An isoleucine in an exposed loop gives this binding site its character, offering both a greasy side chain to pack against and a stretch of backbone to hydrogen-bond with. It belongs to an archaeal RNA-binding protein of the YhbY family, and the binder is an antibody Fv. All structures and outcomes here come from prediction rather than measurement, so real binding may differ.

Target: MPKKPAPAPLSHHQLEPALRIGKAGITEETIKKLTHILKKNKTVKVKFLASAIQDNKKQLAEQLADSTNTKIVHRVGFVVVLARKS

Starting design: VH: QVQLQESGPGLVKPSETLSLTCTVSGGSVSDSGSRWGWIRQPPGKGLEWIGSIISPIFTSYNPSLKSRVTISVDTSKNQFSLKMNSMTAADTAVYYCARLPKLTKKRGGSWEYDEDDYWGQGTLVTVSS VL: QSALTQPPSVSGAPGQRVAISCTGSSANNLRRNSVHWYQQLPRTAPKLLIYGNNKRPSGVPDRFSGSQSGTSASLVITGLQPEDEADYFCQSIHRRFFRVVFGTGTKVTVL

In silico complex, binder last:
Amino acid sequence: MPKKPAPAPLSHHQLEPALRIGKAGITEETIKKLTHILKKNKTVKVKFLASAIQDNKKQLAEQLADSTNTKIVHRVGFVVVLARKS
Amino acid sequence: QVQLQESGPGLVKPSETLSLTCTVSGGSVSDSGSRWGWIRQPPGKGLEWIGSIISPIFTSYNPSLKSRVTISVDTSKNQFSLKMNSMTAADTAVYYCARLPKLTKKRGGSWEYDEDDYWGQGTLVTVSS
Amino acid sequence: QSALTQPPSVSGAPGQRVAISCTGSSANNLRRNSVHWYQQLPRTAPKLLIYGNNKRPSGVPDRFSGSQSGTSASLVITGLQPEDEADYFCQSIHRRFFRVVFGTGTKVTVL
Repeated sequence: MPKKPAPAPLSHHQLEPALRIGKAGITEETIKKLTHILKKNKTVKVKFLASAIQDNKKQLAEQLADSTNTKIVHRVGFVVVLARKS
Repeated sequence: QVQLQESGPGLVKPSETLSLTCTVSGGSVSDSGSRWGWIRQPPGKGLEWIGSIISPIFTSYNPSLKSRVTISVDTSKNQFSLKMNSMTAADTAVYYCARLPKLTKKRGGSWEYDEDDYWGQGTLVTVSS
Repeated sequence: QSALTQPPSVSGAPGQRVAISCTGSSANNLRRNSVHWYQQLPRTAPKLLIYGNNKRPSGVPDRFSGSQSGTSASLVITGLQPEDEADYFCQSIHRRFFRVVFGTGTKVTVL
């Protein structure tokens, strides 16, 4: 039997981002904050600000997912939705 | 071939701020996932990592130095920089900038380091009154 | 942040085998970290010798090998050569935060 997918938000574009990432970037504190949010929620929405990172969006999202031990369940434009693997 | 060159003052007074710049040639500081670090070595002693940036915006710092260190990137000049506040005599060291092995996600989902390793020649910074 | 523990020095005659240990502490556990090794010749910048625990960069002879087991890592040099006389540093990299810790360094002397 296939695993039930992580619950997609009924309308993920209606959720406010839990975190916006701008020029200050991703730090250890960023990872800790997202990890804390994910203890309480199955998913978290992250928005990347700053057009200066447009060419690196996919790689940055993958680094973030790896650092938080999550999977990417949605990625469009500057928005990434991460879900707990377990 | 990637080459790195440190630039900045060789002498800093106690309590002042050190500013160093690393100029990169033969490669790009904005190359996806590339790691750019600052490492120091007091004369006759071991290596101490100060901090790194993984392009474009992921930063990591030595917890012992974090409160007084900032690493930044200037993509238009192909440079990355170190600012370290509140210098003391204990901060006297050779400071290196480096392009460190890059972590890459393979098709199977695993992450593996590459073999890239490029260092500047180092610059001695002396903290003296 | 505590350095990783390495012996201060090891020595061997040409052709012999030397091993350099690299041991983490409770604060700097090597489990789930990647270990790299650097060679530093006198008055030069460090040079990557082993990456990803056990891989050799192009140009590094196969007499250098690395391994990692539990809380400890090891660099082995077989067929010791006079040019191997240098300082050797292990380095761990935290998997998620990419924090880096160097070892205390080991001077290898060729007798």

Numbering runs sequentially along each chain. Antibody residues are marked VH or VL, and unmarked residues belong to the target.

That isoleucine is Ile26. In the starting design, which serves as the first lead, VH Ile57 and VH Thr59 pair with its backbone while VH Phe58 packs against it. Nearby, VH Trp111 and the CDR-L3 loop meet the helices carrying Glu28 to Lys32 and Glu62 to Ser67.

## Step 1: VH 57

VH Ile57Tyr is predicted to weaken binding. In CDR-H2, the isoleucine lies against Gly25, Ile26 and Leu60. Tyrosine keeps Leu60 and the backbone bond to Ile26, but trades the packing on Gly25 and Ile26 for Ala52 and Ile53, adding a hydrogen bond to the Ala52 backbone. A long, flat ring may fit less snugly beside the loop.

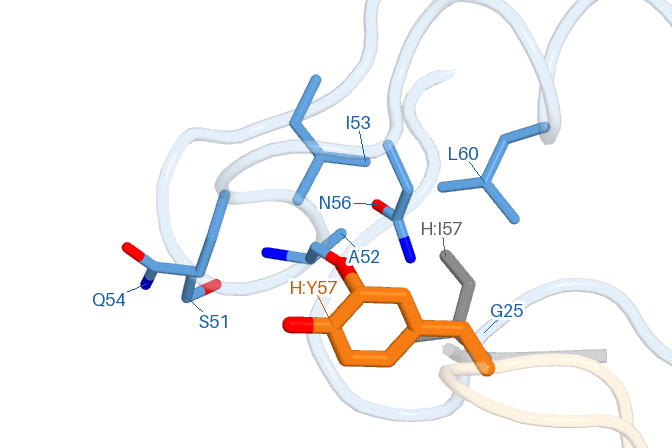
VH Ile57Tyr near Gly25, Ala52, Ile53 and Leu60, with the old side chain gray, the new one orange and target residues blue. In every panel, a dashed line is a polar contact in that particular model; the discussion ignores those that don't recur across predictions.

## Step 2: VH 32 and 58

VH Ser32Gly + VH Phe58Trp comes out ahead in the prediction and becomes the current lead. Tryptophan retains the phenylalanine's contacts with Ile26 and Ile31 and extends to Gln63, Leu64 and Ser67, bridging the loop and both helices. VH 32, in CDR-H1, only grazes Asn56 and Gln59 either way. The larger ring is the likelier cause, though neither mutation is tested alone.

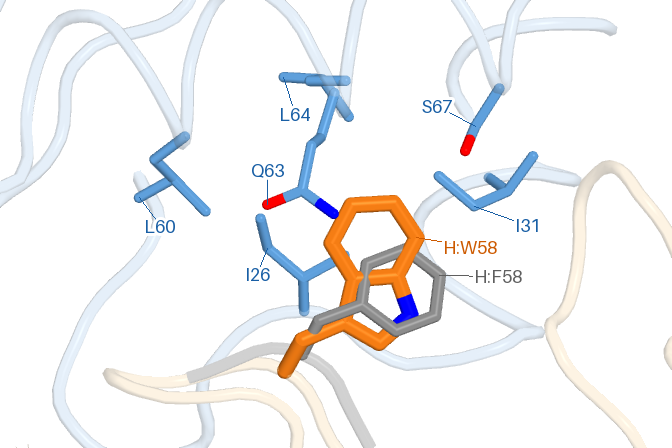
VH Phe58Trp among Ile26, Ile31, Leu60, Gln63, Leu64 and Ser67.

## Step 3: VH 59 and VL 96

VH Thr59Asn + VL Arg96Pro is a poorer predicted binder and is dropped. Asparagine preserves the backbone pairing with Ile26 and adds a hydrogen bond to the Ala24 backbone. In CDR-L3, proline keeps a backbone bond to Ser67 but loses the arginine's other bonding there and its packing on Ser67 and Asn69. The visible losses are on the VL side.

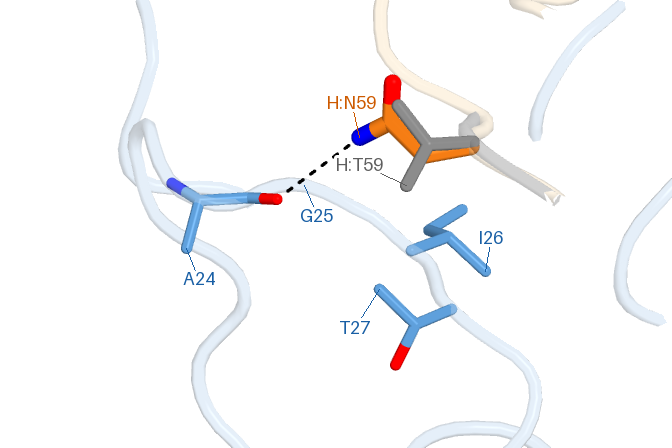
VH Thr59Asn beside Ala24, Gly25, Ile26 and Thr27.

## Step 4: VH 57 and VL 95

VH Ile57Pro + VL Arg95Met is strongly disfavored by the calculation, so the lead stands. Proline still touches Gly25 and gains Ala52, but lets go of Ile53 and Leu60, and neighboring VH Pro56 loses packing too. Neither residue at VL 95 makes a steady contact here, although methionine rules out the salt bridge to Asp66 seen in the starting design. Either mutation could contribute.

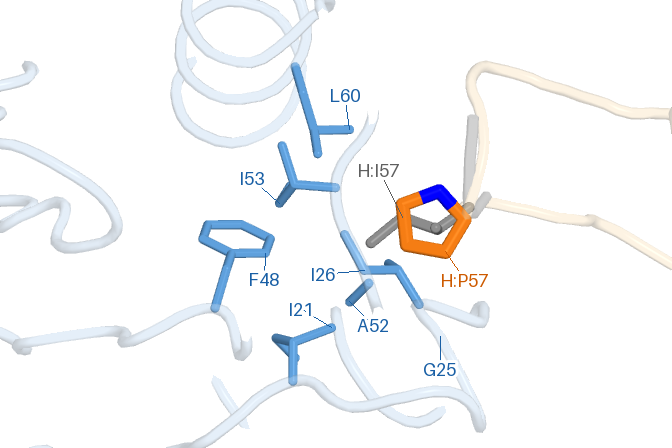
VH Ile57Pro with Gly25, Ile26, Ala52, Ile53 and Leu60.

## Step 5: VL 96

On its own, VL Arg96Pro is predicted to bind worse and is not kept. This time the proline rests on Ile31 and makes none of the arginine's contacts with Ser67 and Asn69. A rigid ring with no hydrogen bond donor probably suits this polar helix end poorly. It could be enough to account for step 3.

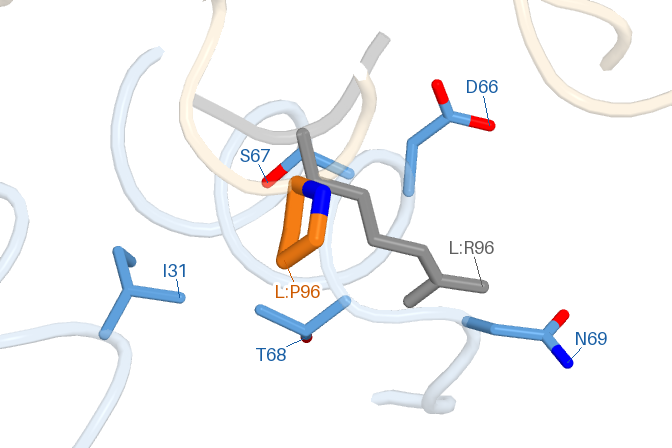
VL Arg96Pro near Ile31, Ser67 and Asn69.

## Step 6: VH 59 and VL 99

VH Thr59Asn + VL Arg99Lys comes out behind the current lead in the prediction and is set aside. Asparagine again reaches the Ala24 backbone. Lysine keeps the salt bridge to Glu28, packs against it and avoids the arginine's close approach to positively charged Lys32. These contacts look harmless and do not explain the result.

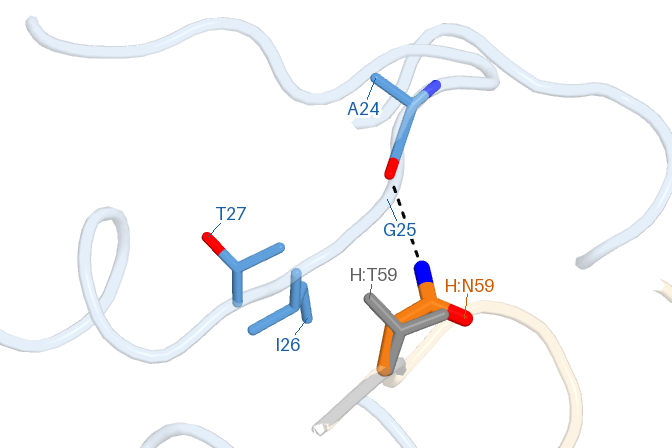
VH Thr59Asn alongside the target's Ala24 to Thr27.

## Step 7: VH 57 and VL 96

The calculation heavily disfavors VH Ile57Ser + VL Arg96Ser, and both are discarded. Serine at VH 57 holds the backbone bond to Ile26 but loses the packing on Gly25, Ile53 and Leu60. Serine at VL 96 keeps the Ser67 contacts and loses Asn69. The likelier culprit is the small polar residue at VH 57, which leaves a hydrophobic patch uncovered.

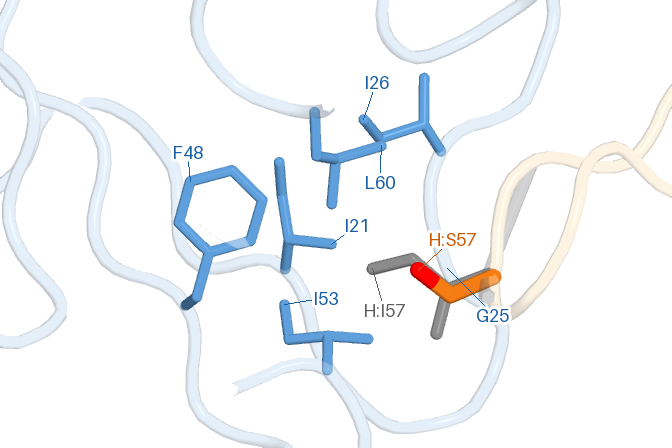
VH Ile57Ser facing Gly25, Ile26, Ile53 and Leu60.

## Step 8: VH 59

VH Thr59Ser leaves predicted binding about the same, and threonine stays. Both residues meet Ile26 through the backbone, so the missing methyl group apparently matters little. Nearby, VH Ile57 picks up Phe48 and VH Trp58 picks up Leu60, with no clear benefit.

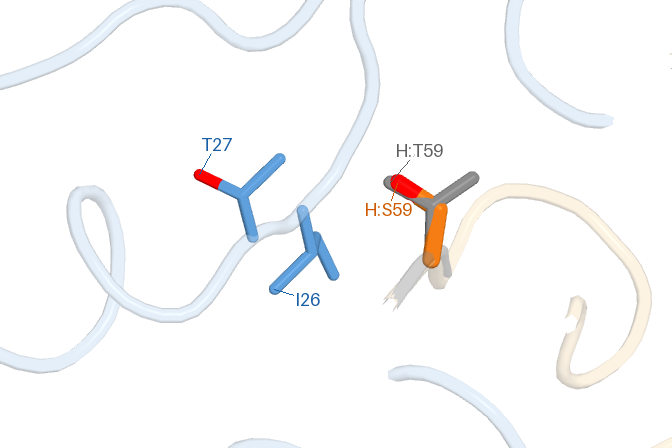
VH Thr59Ser next to Ile26 and Thr27.

## Step 9: VH 32 and 111

VH Gly32Asn + VH Trp111His is a much poorer predicted binder and goes no further. Asparagine gains packing on Asn56 and Gln59. In CDR-H3, however, the tryptophan lies across Glu62, Gln63 and Asp66, while histidine finds no steady contact. Even polar side chains have carbon stems for a broad ring to cover, and losing that cover may drive the decline.

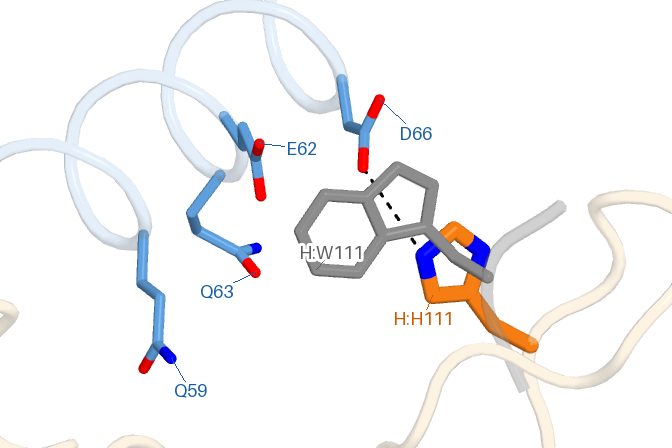
VH Trp111His opposite Gln59, Glu62, Gln63 and Asp66.

## Step 10: VH 54 and 57

VH Ile54Leu + VH Ile57Val comes out level in the prediction, leaving the lead unchanged. The shorter valine keeps Gly25 and the Ile26 backbone bond, and touches Ala52 in place of Ile53 and Leu60. Meanwhile VH 54, which only brushed Gln63, now packs on Leu60. The leucine may be making up for what the valine gives away.

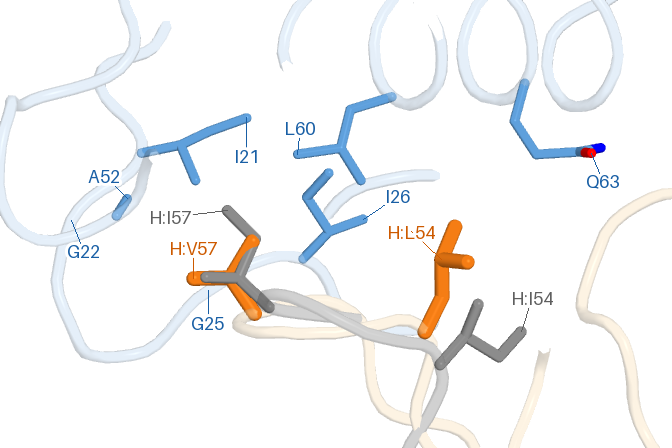
VH Ile57Val and VH Ile54Leu around Gly25, Ile26, Ala52, Leu60 and Gln63.

## Step 11: VH 59

VH Thr59Arg makes no appreciable difference to predicted binding and is not adopted. The backbone bond to Ile26 persists, and the long, charged side chain finds no partner. As with serine, the target seems largely indifferent to the side chain here.

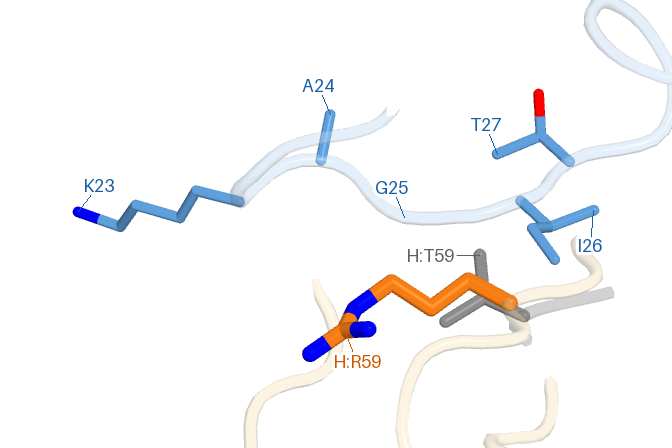
VH Thr59Arg near the target's Lys23 to Thr27.

## Step 12: VH 59 and 105

VH Thr59Asn + VH Lys105Ser is predicted to bind about as well as the current lead, which stays. Asparagine bonds to the backbone of Ala24 and Ile26, while serine removes a glancing CDR-H3 contact with Glu62. Asparagine thus looks tolerable, which points suspicion for step 6 toward VL Arg99Lys without proving it.

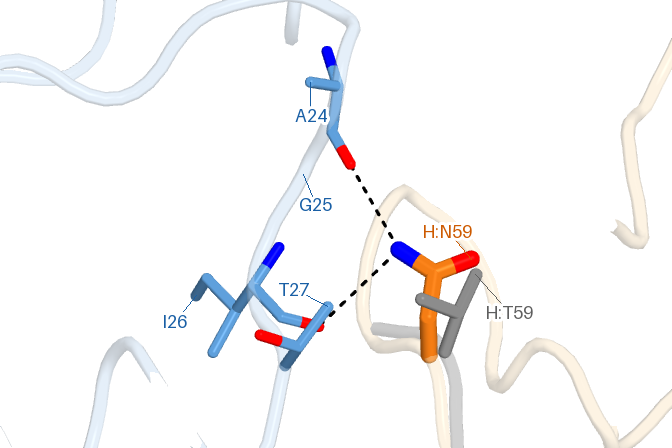
VH Thr59Asn by Ala24, Gly25 and Ile26.

## Step 13: VL 98

VL Phe98Gln is predicted to strengthen binding and joins the lead. The CDR-L3 phenylalanine only skims Gln63 and Ser67, whereas glutamine hydrogen-bonds to Ser67. Contacts shift elsewhere too, with VH Lys105 settling on Glu62 and VL Arg96 losing a bond to the Ser67 backbone. An amide plausibly suits this polar spot better than an underused ring.

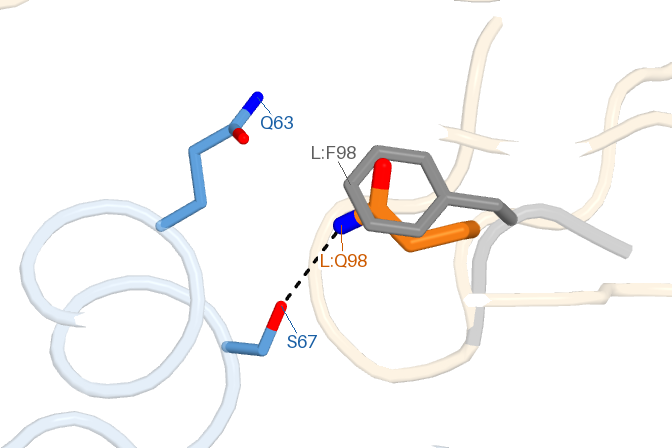
VL Phe98Gln beside Gln63 and Ser67.

## Step 14: VH 59 and VL 94

VH Thr59Pro + VL His94Asp is favored by the calculation, and both mutations carry forward. Proline, which has no backbone NH, gives up the bond to Ile26 and only brushes it. VL 94 has no steady target contact before or after, while VH Pro56 and VH Ile57 regain packing on Ile53. Proline might steady CDR-H2, but the contacts offer no clear explanation.

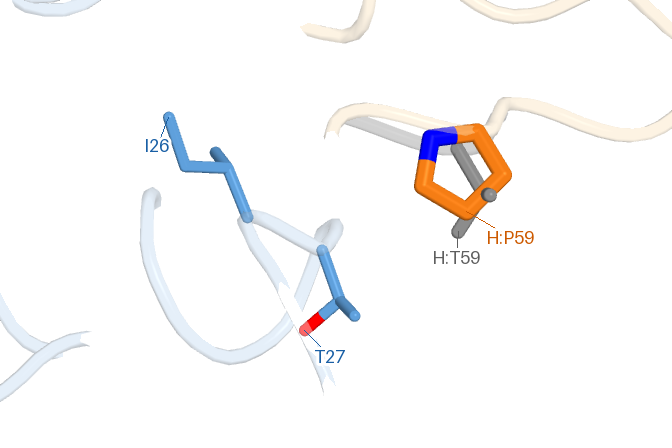
VH Thr59Pro next to Ile26 and Thr27.

## Step 15: VL 98

VL Gln98Tyr is predicted to bind worse, so glutamine remains. Tyrosine hydrogen-bonds to Asp66 instead of Ser67, and the VH contacts with Ile53 and between VH Lys105 and Glu62 slip away. Both aromatics tried here trail glutamine, suggesting that a flexible polar group within reach of Ser67 is the better fit.

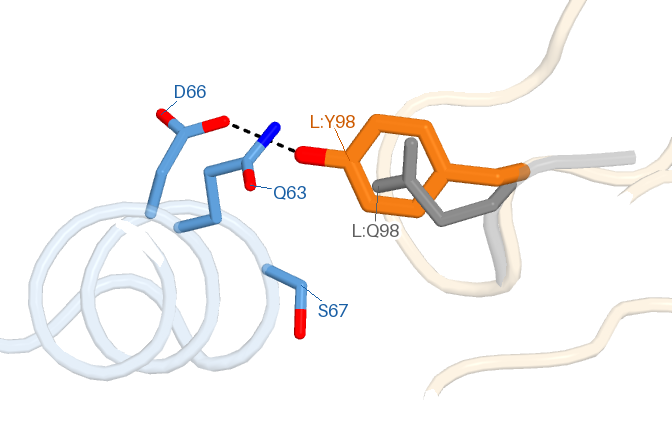
VL Gln98Tyr near Gln63, Asp66 and Ser67.

## Step 16: VH 58 and VL 95

VH Trp58Tyr + VL Arg95Lys comes out far behind in the prediction and is rejected. Tyrosine adds a hydrogen bond to Ser67 but no longer reaches Leu60 or Leu64. The arginine forms a salt bridge with Asp66 in the current lead, and lysine loses it despite having the same charge. Reduced hydrophobic burial and the broken ion pair could both matter.

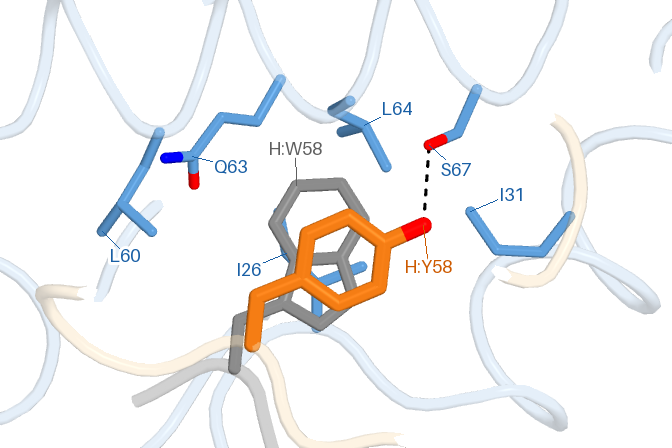
VH Trp58Tyr among Ile26, Leu60, Gln63, Leu64 and Ser67.

## Step 17: VL 95 and 97

VL Arg95Gln + VL Phe97Ser is predicted to weaken binding sharply, and the lead is unchanged. Neutral glutamine cannot form the salt bridge and just grazes Asp66 and Ser67. Serine abandons the phenylalanine's packing on Glu28, Ile31 and Lys32, and the bond from VL Gln98 to Ser67 goes too. CDR-L3 appears to loosen its hold on both helices.

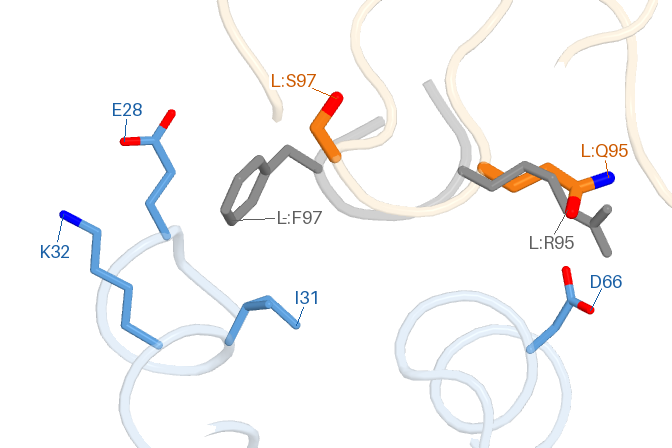
VL Arg95Gln and VL Phe97Ser with Glu28, Ile31, Lys32 and Asp66.

## Step 18: VH 103 and VL 96

VH Leu103Phe + VL Arg96Ile is a poorer predicted binder and is not retained. Like the leucine, the CDR-H3 phenylalanine only skims the helix around Gln63 and Asp66. The arginine, which by now packs on Ile31, gives way to an isoleucine that hardly reaches it. Shorter reach may be the cost, and a new salt bridge from VH Lys105 to Glu62 does not make up the difference.

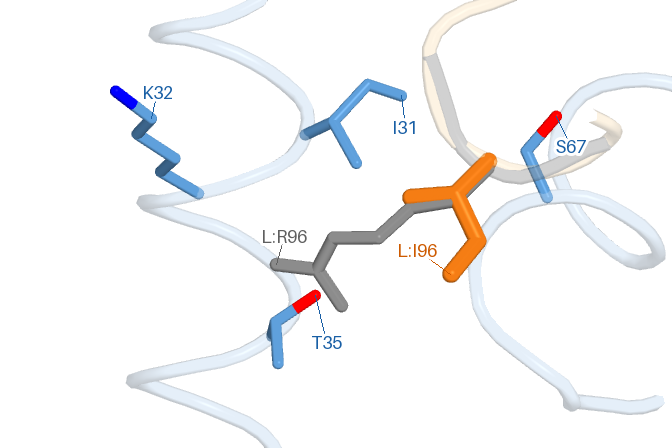
VL Arg96Ile near Ile31, Lys32, Thr35 and Ser67.

## What the target wants

The best design is the lead from step 14, carrying VH Ser32Gly + VH Phe58Trp + VH Thr59Pro + VL His94Asp + VL Phe98Gln. It is predicted to bind far better than the starting design, with a confidently modelled interface.

Final design: VH: QVQLQESGPGLVKPSETLSLTCTVSGGSVSDGGSRWGWIRQPPGKGLEWIGSIISPIWPSYNPSLKSRVTISVDTSKNQFSLKMNSMTAADTAVYYCARLPKLTKKRGGSWEYDEDDYWGQGTLVTVSS VL: QSALTQPPSVSGAPGQRVAISCTGSSANNLRRNSVHWYQQLPRTAPKLLIYGNNKRPSGVPDRFSGSQSGTSASLVITGLQPEDEADYFCQSIDRRFQRVVFGTGTKVTVL

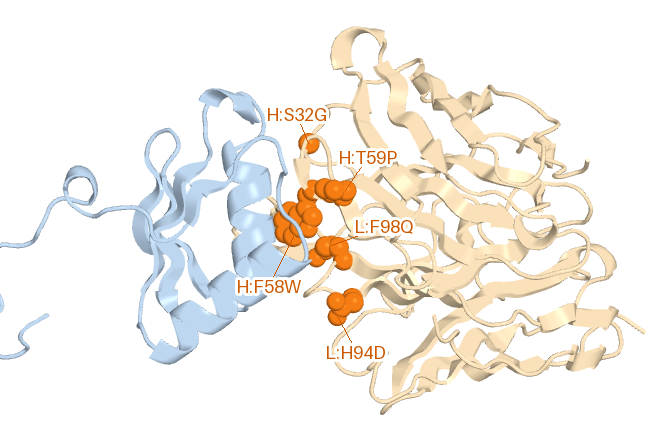
The final complex, with the target pale blue, the binder pale orange and side chains that differ from the start as orange spheres.

The predictions favor a hydrophobic core supplied by CDR-H2. That means a branched aliphatic residue at VH 57, covering Gly25, Ile53 and Leu60 while pairing with the Ile26 backbone, and tryptophan at VH 58, reaching from Ile26 to Leu60 and Leu64. On the flanks, they favor keeping broad rings at VH 111, over Glu62 and Asp66, and at VL 97, against Ile31 and its neighbors.

Around the polar rim, the calculation prefers glutamine at VL 98 for Ser67, and arginines at VL 95 for Asp66, VL 99 for Glu28 and VL 96 for Ile31 or the helix end. VH 59 appears permissive. Much of this rests on paired mutations, so individual contributions remain uncertain.

The clearest things to avoid, each disfavored on its own, are tyrosine at VH 57, proline at VL 96 and aromatic rings at VL 98. Designs that shrink the main packing residues or swap these arginines for lysine also fare worse in the predictions, with valine at VH 57 tolerated alongside leucine at VH 54.